# Design review: a helical minibinder against the ribonuclease VapC

The target was VapC, an archaeal ribonuclease, modelled here as a chain that may be one domain of the full protein. VapC proteins are the toxin half of a common toxin-antitoxin pair.

Target sequence: MTVPDRVVFDAEPLIAHADDEPGSAAVEEYLDAVAAGGARGYLSRVNRTEVRYAIARKYDRDTADEYLGWLTALGVESVDVEETWFEASEHVLAHNPALGDAFALATADRAGATLLVGGDDDYDAVESVPIERFRDGSA

The site was built almost entirely from target helices, with G75 in a loop at its edge. Its middle was greasy: W70 was the broadest surface, with L31, A35, A73 and L74 around it. Acidic residues sat among and beside these, E28 and D32 on one side and E66 on the other, while H17, A18, T63 and Y67 completed the rim.

The binder was a 76-residue minibinder that met this site with its first two helices.

Starting design: MSDLLLSFMLKFLARRGPDLIERFAPFFVDIIDEFGDDKEAFVEFLSDFAEERGYSVSEETLESLYENALEARRRR

Co-folded model of the target and the binder:
Amino acid sequence: MTVPDRVVFDAEPLIAHADDEPGSAAVEEYLDAVAAGGARGYLSRVNRTEVRYAIARKYDRDTADEYLGWLTALGVESVDVEETWFEASEHVLAHNPALGDAFALATADRAGATLLVGGDDDYDAVESVPIERFRDGSA
Amino acid sequence: MSDLLLSFMLKFLARRGPDLIERFAPFFVDIIDEFGDDKEAFVEFLSDFAEERGYSVSEETLESLYENALEARRRR
């Protein structure tokens, strides 16, 4: 598998990775490329919020905070709402995605990056951002 | 630290050791404290942990991780 030079992580791939769900190994290939300096990885503050409460609900707050700290140690860069809110609103108007998805798309737009997403998302209609899936969504 | 995150960190150290040791070292400070600053116990524990999961991390990497974690603790 060839990892793109710039990748934005949606929340679902990271949550699946933290929980060792199917597709976790595929997500690790992206994270490994970031750790090696072969790719630049990004995470919207909104998607970081989603990752935190999803992991905290399943495990606890300490586990969630450790996972997020580890992502930072690997080199995954945080992208704040202030930088992306306008483009996110344009994605909502164009495709009506969930708000977290809109911020992921906006982050990918601004970084010139590929967006890594889950299997069964509404991204099929999105043409402005390269999309890669970490697992097969529909058969 | 959860067993799952520990496994992720050790797998990444096994693949890329020198580049990640300093960056991951702060996460291992609590493990040093658990073993009362016993380097051999630290190395043995992590080596056994990795082998139980089907991979190995070199003793040299784990010793370097210990030294970097000790240094990270001093800087706190």

In helix 1, L5, F8, M9 and F12 all lay against the target's W70, and R15 and R16 both formed salt bridges with the target's D32. In helix 2, F24 and F27 covered the other part of W70, L20 touched A35, and the side chain of R23 hydrogen-bonded to the target's backbone at A35, A73 and L74. Structures and binding effects alike were computed, not measured, and any of them could be mistaken. Each candidate below was compared with the baseline, meaning the best design up to that point.

1. The first candidate carried the mutation F12K, in the middle of helix 1. F12 had rested on the target's L31, D32, A35, W70 and L74, which made it one of the most heavily engaged residues in the binder. The predicted consequence for complex formation was a large loss, and the baseline stayed as it was. K12 could not be placed reliably in the model. A likely reason is that a charged, flexible lysine is a poor substitute for an aromatic ring in a mostly greasy pocket, even with D32 close by.

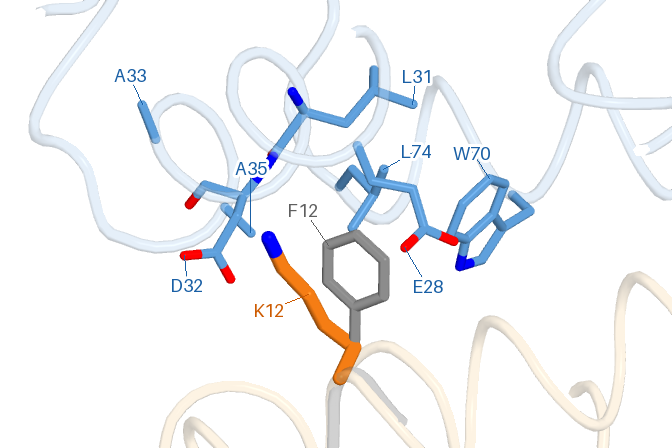
Close-up of F12K, the variant laid onto the earlier design's pose, with the old side chain gray, the new one orange, and the target's L31, D32, A35, W70 and L74 among the residues in blue. Only one of the repeated predictions is pictured each time, with dashes for its possible hydrogen bonds; the description keeps to bonds found in a majority of the models.

2. The next candidate combined three helix 1 mutations: F8L, F12M and R16H. F8 had lain against the target's H17, E28 and W70; F12 had filled the pocket described above; R16 had paired with D32 and rested on A36. Compared with the baseline, the triple variant was predicted to preserve affinity for the target, so the baseline was kept. L8 still touched H17 and W70 but lost E28, M12 kept everything except A35, and H16 swapped the salt bridge for a hydrogen bond to D32. The likely reason is that all three replacements kept the general character of the originals, though opposing effects could also have cancelled out.

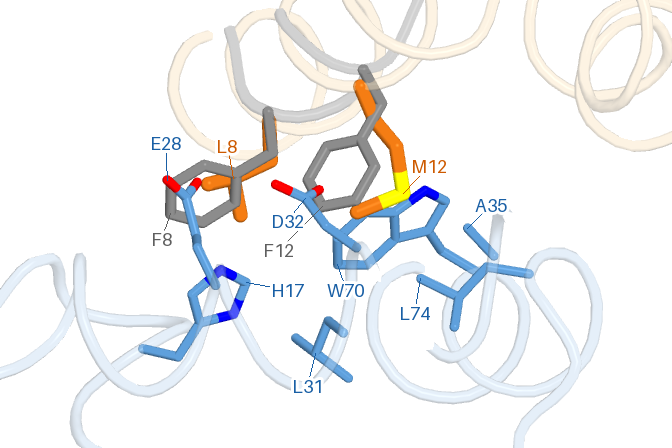
Close-up of F8L and F12M, with the target's H17, E28, L31, D32, A35, W70 and L74.

3. The third candidate carried F27M, in helix 2. F27 had covered the target's G69, W70 and A73. Scored against the baseline, its predicted binding was judged worse, and the baseline was retained. M27 still reached G69 and W70 and picked up E66, but it let go of A73. Methionine is a flexible chain, so it probably held this small greasy patch less firmly.

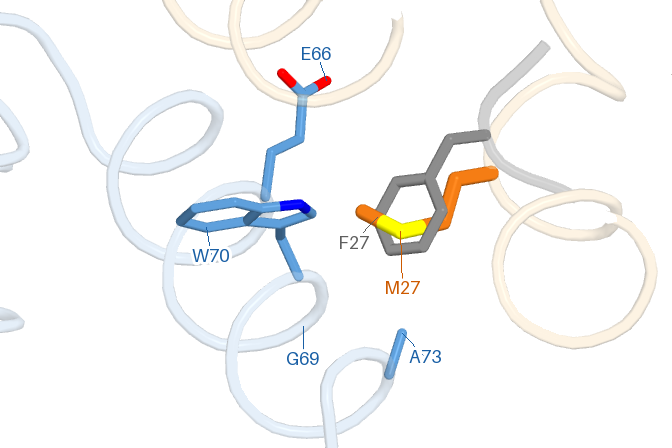
Close-up of F27M, with the target's E66, G69, W70 and A73.

4. The fourth candidate carried L5Q, near the start of helix 1. L5 had lain against the target's E66, Y67 and W70. Of the two designs, the baseline was predicted to be the better binder, and it was kept. The side chain of Q5 gained a hydrogen bond to the backbone of E66 and still touched E66 and Y67, but contact with W70 was gone. Nearby, F12 also lost A35. The new hydrogen bond probably did not repay the greasy contact given up on W70.

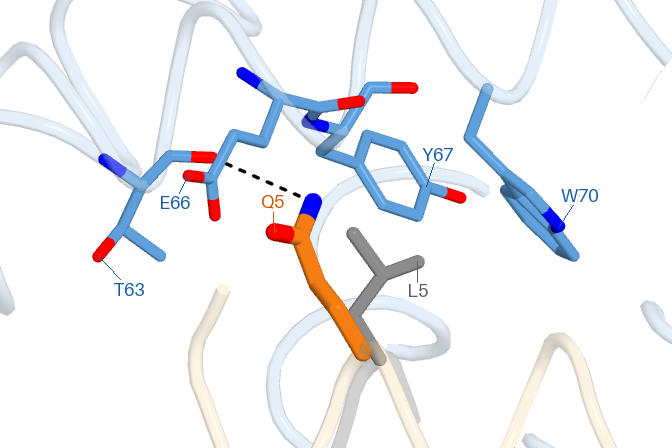
Close-up of L5Q, with the target's T63, E66, Y67 and W70.

5. The fifth candidate carried M9I, in helix 1. M9 had touched only one target residue, W70. We would expect this variant's binding to be weaker than the baseline's, and the baseline stood. I9 had no dependable position in the model. Isoleucine is as greasy as methionine, so polarity cannot account for the result, and the contacts do not explain it further.

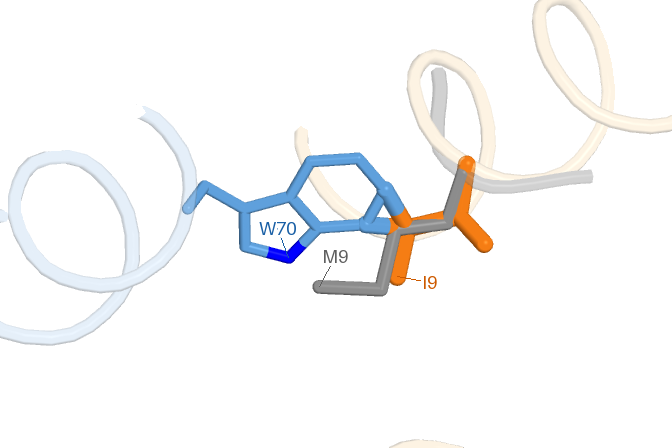
Close-up of M9I, with the target's W70.

6. The sixth candidate carried L20F, in helix 2. L20 had made a single contact, with the target's A35. The consequence for complex formation was predicted to be a loss, and the baseline was unchanged. F20 still lay on A35, but R16 no longer touched A36 and F24 no longer touched A73. The larger ring may have been too bulky for this spot and disturbed its neighbors.

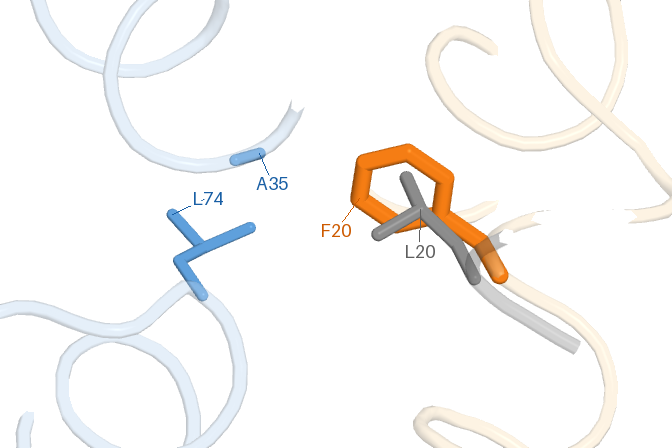
Close-up of L20F, with the target's A35 and L74.

7. The seventh candidate carried R16H alone, in helix 1. R16 had formed a salt bridge with the target's D32 and rested on A36. Compared with the baseline, the variant was predicted to enhance affinity for the target, and it became the new baseline. H16 hydrogen-bonded to D32 and lay against D32, A35 and A36, while the neighboring R15 added a salt bridge with E28 to the one it had with D32. The smaller histidine seems to have kept a polar link to D32 while leaving R15 free to serve both acids.

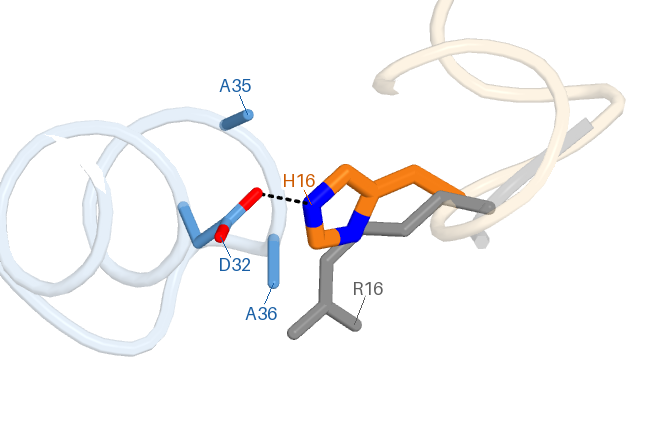
Close-up of R16H, with the target's D32, A35 and A36.

8. The eighth candidate was built on the R16H design and combined S2D, K11P and F24V. S2, in the loop before helix 1, had only grazed the target's E66; K11 had formed a salt bridge with E28; F24, in helix 2, had covered W70, A73 and L74. Scored against the baseline, its predicted binding was judged worse, and the baseline was kept. D2 made no lasting contact, P11 scarcely reached E28, and V24 kept only W70. Several first-helix residues also shifted, with L5 losing W70. Lost charge pairing and lost bulk are both plausible causes, but the three mutations cannot be separated.

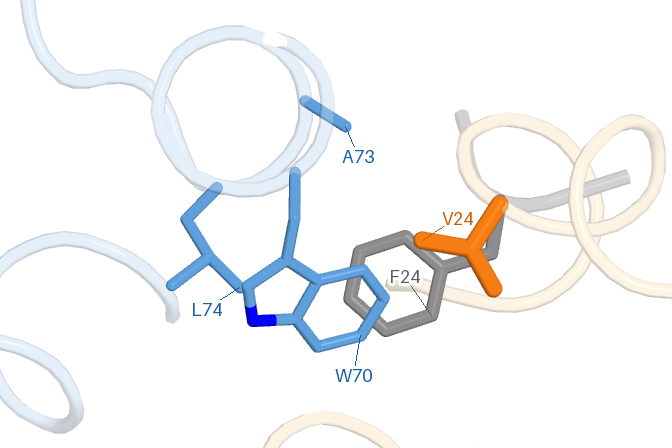
Close-up of F24V, with the target's W70, A73 and L74.

9. The ninth candidate carried F12M alone. In the current baseline, F12 touched the target's E28 as well as L31, D32, A35, W70 and L74. Of the baseline and this variant, neither was predicted to be the better binder, so the baseline stayed. M12 held on to L31, D32, W70 and L74 but lost E28 and A35, and R15, H16 and R23 each gave up a contact. Methionine is long and greasy enough, it seems, to stand in for phenylalanine here.

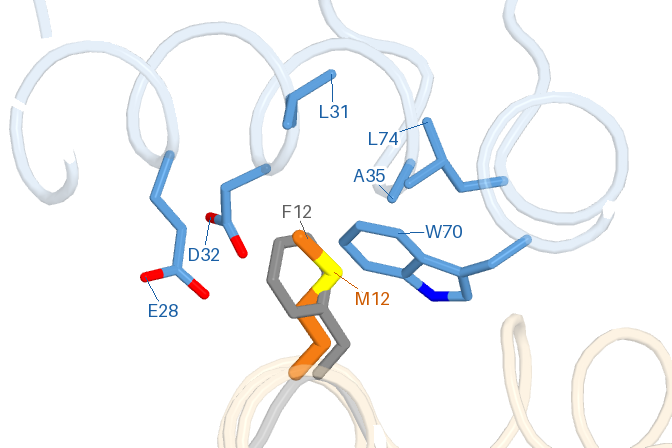
Close-up of F12M, with the target's E28, L31, D32, A35, W70 and L74.

10. The tenth candidate carried H16L. H16 had hydrogen-bonded to the target's D32 and rested on D32, A35 and A36. We would expect its binding to be far weaker than the baseline's, which was retained. L16 only skimmed the same three residues, and F12, R15 and R23 each lost a contact as well. Leucine cannot hydrogen-bond through its side chain, so D32 was probably left without a polar partner at this position.

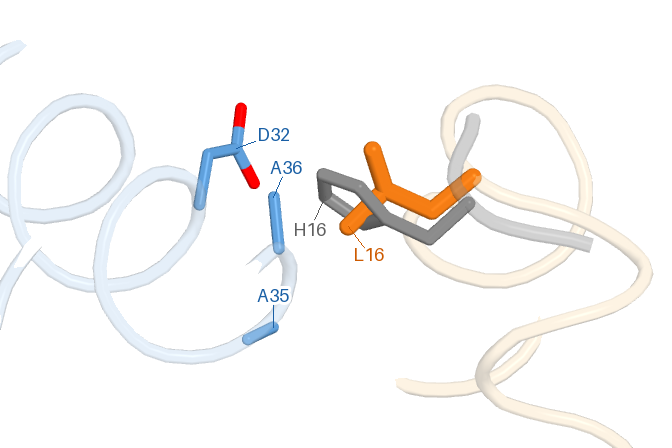
Close-up of H16L, with the target's D32, A35 and A36.

11. The eleventh candidate carried F12N. F12 still filled the pocket formed by the target's E28, L31, D32, A35, W70 and L74. The predicted consequence for complex formation was a large loss, and the baseline did not change. N12 made a hydrogen bond to W70 but none of the former greasy contacts, and R15 and H16 both stopped resting on D32. Asparagine is probably too small and too polar to fill the space.

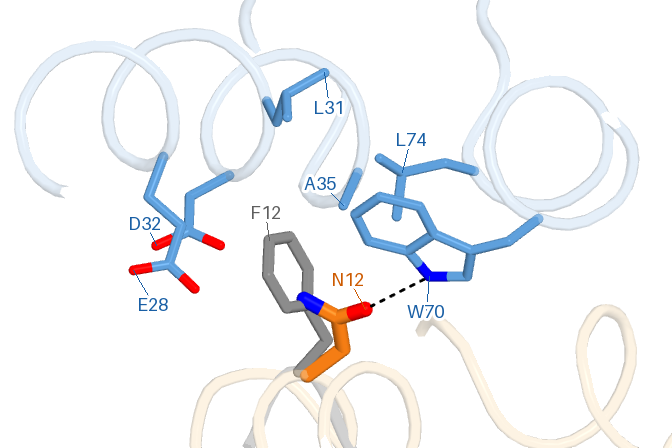
Close-up of F12N, with the target's E28, L31, D32, A35, W70 and L74.

12. The twelfth candidate combined K11E, L20A and F27G. K11 had formed a salt bridge with the target's E28, L20 had touched A35, and F27 had covered G69 and W70. Compared with the baseline, this variant was predicted to reduce affinity for the target greatly, and the baseline was kept. None of the three new residues could be positioned with any certainty. The set put a negative charge where one had paired with E28 and removed greasy bulk at two places, a likely reason for the loss as a whole, though not for any one mutation.

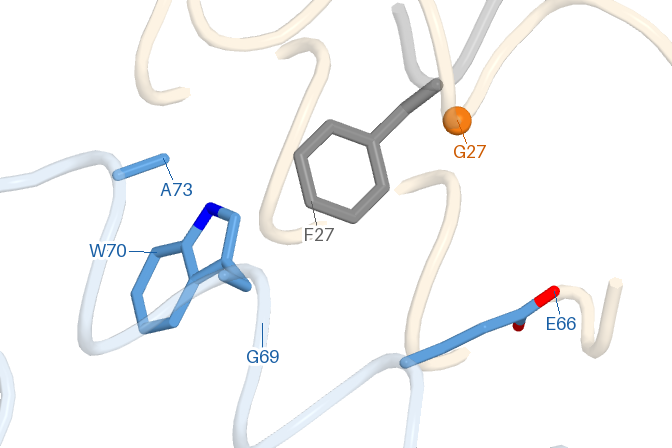
Close-up of F27G, with the target's E66, G69, W70 and A73.

13. The thirteenth candidate combined F8E, F12Y and T61I. F8 had lain against the target's H17, E28 and W70, and F12 had filled its usual pocket; T61, in helix 4, had no lasting contact with the target. Scored against the baseline, its predicted binding was judged far worse, and the baseline stood. Y12 kept most of the pocket and added a hydrogen bond to D32. E8 hydrogen-bonded to H17 but lost W70 and sat close to E28, and I61 remained out of contact. Repulsion between E8 and E28 is a reasonable suspect, but the variant does not isolate it.

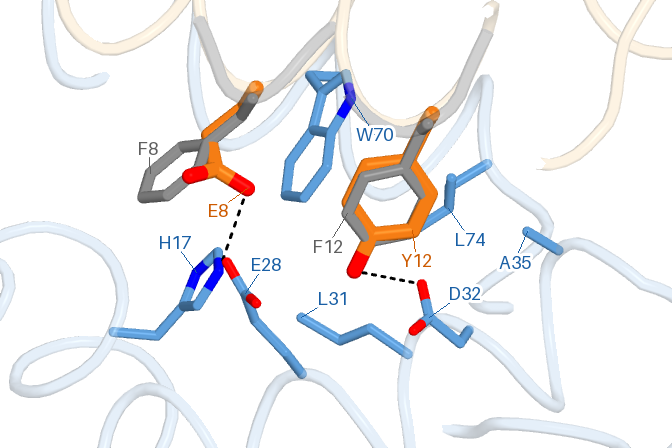
Close-up of F8E and F12Y, with the target's H17, E28, L31, D32, A35, W70 and L74.

14. The fourteenth candidate combined F8L, M9V and F27L. F8 had touched the target's H17, E28 and W70, M9 had touched W70, and F27 had covered G69 and W70. Of the two designs, the variant was predicted to be the better binder by a wide margin, and it became the new baseline. L8 moved onto Y67 and W70, V9 just brushed W70, and L27 lay against W70 and A73. S2 gained a hydrogen bond to E66 and K11 rested on E28, while R23 lost its contacts with A73. Smaller greasy side chains may have suited the surface around W70 better, but the credit belongs to the set.

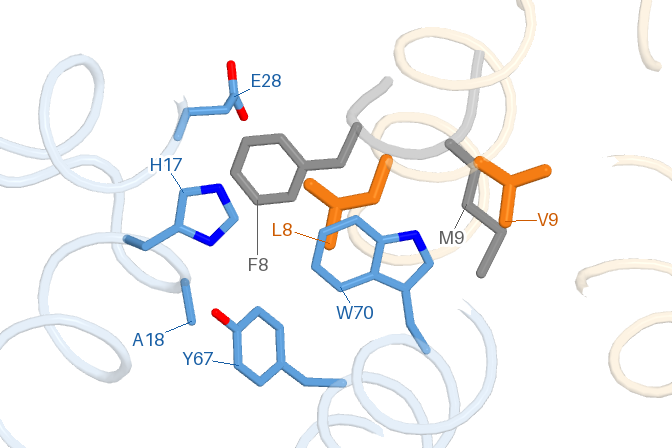
Close-up of F8L and M9V, with the target's H17, A18, E28, Y67 and W70.

15. The fifteenth candidate added M1P to that design, at the first residue of the chain. M1 had made only a glancing contact with the target's E66. We would expect binding to be stronger than the baseline's, and the variant became the new baseline. P1 made the same glancing contact with E66, so the contacts do not explain the gain.

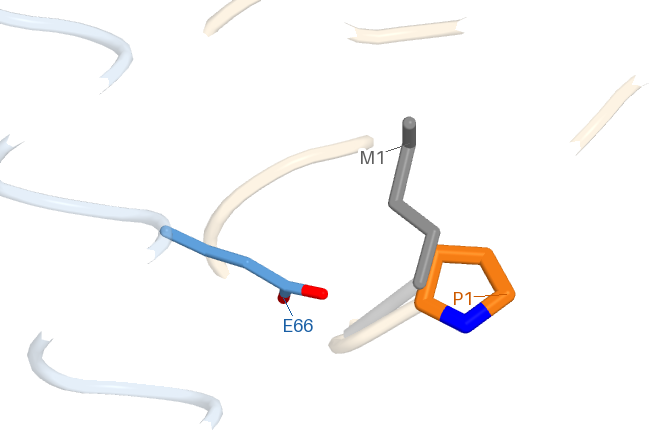
Close-up of M1P, with the target's E66.

16. The sixteenth candidate carried R23F, in helix 2. The side chain of R23 had hydrogen-bonded to the target's backbone at A35 and L74. The predicted consequence for complex formation was a large loss, and the baseline was retained. F23 had no trustworthy position in the model. Phenylalanine cannot make those side-chain hydrogen bonds, which probably left the target's backbone groups unsatisfied.

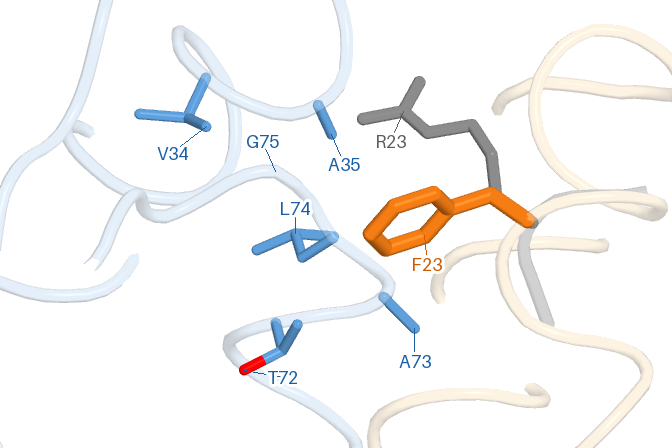
Close-up of R23F, the variant laid onto the earlier design's pose, with the target's A35, A73, L74 and G75 among the residues drawn.

17. The seventeenth candidate combined L5G, F12Q and L27M. L5 had lain against the target's E66 and W70, F12 had filled the pocket from E28 to L74, and L27 had covered G69, W70 and A73. Compared with the baseline, the variant was predicted to reduce affinity for the target greatly, and the baseline remained. None of the new side chains could be located reliably. Losing greasy surface around W70 is the likely common cause, but the shares of the three mutations are unknown.

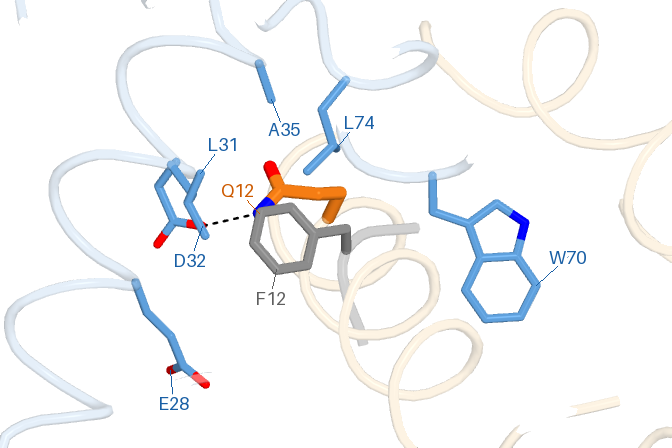
Close-up of F12Q, with the target's E28, L31, D32, A35, W70 and L74.

The best design overall was therefore the one from the fifteenth candidate. It differed from the start by M1P, F8L, M9V, R16H and F27L, and was predicted to bind far better than the starting design.

Final design: PSDLLLSLVLKFLARHGPDLIERFAPLFVDIIDEFGDDKEAFVEFLSDFAEERGYSVSEETLESLYENALEARRRR

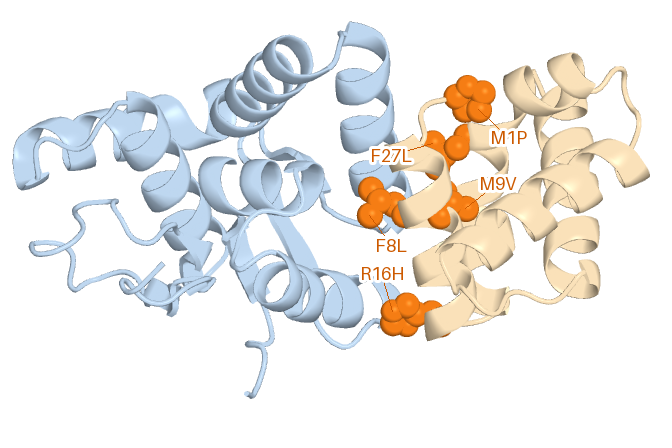
The whole final complex, with the target in pale blue, the binder in pale orange, and the side chains that differ from the start as orange spheres.

What the predictions favored, above all, was a greasy binder surface over the target's W70. Position 12 was the clearest anchor: phenylalanine and methionine served about equally, while lysine and asparagine were each predicted to cost a great deal. Position 5 favored leucine over glutamine. Position 27 wanted a compact greasy residue; methionine in place of phenylalanine was unfavorable, and leucine appeared in a much improved set. Leucine at 8 and valine at 9 came with that same set, so their separate worth is unknown, and isoleucine at 9 was unfavorable in the starting design. Leucine at 20 did better than the bulkier phenylalanine.

Around that core, the target wanted polar partners in particular places. Its D32 favored histidine at position 16 over arginine, and strongly over leucine, with R15 alongside to pair with both D32 and E28. R23 was worth keeping for its hydrogen bonds to the target's backbone. K11 paired with E28, and both variants that replaced it were predicted to lose, though always with other mutations present. The things to avoid were polar replacements in the W70 pocket, a greasy residue facing D32 at position 16 and, more tentatively, negative charge near E28. The gain from proline at position 1 is best treated as an observation without a clear cause.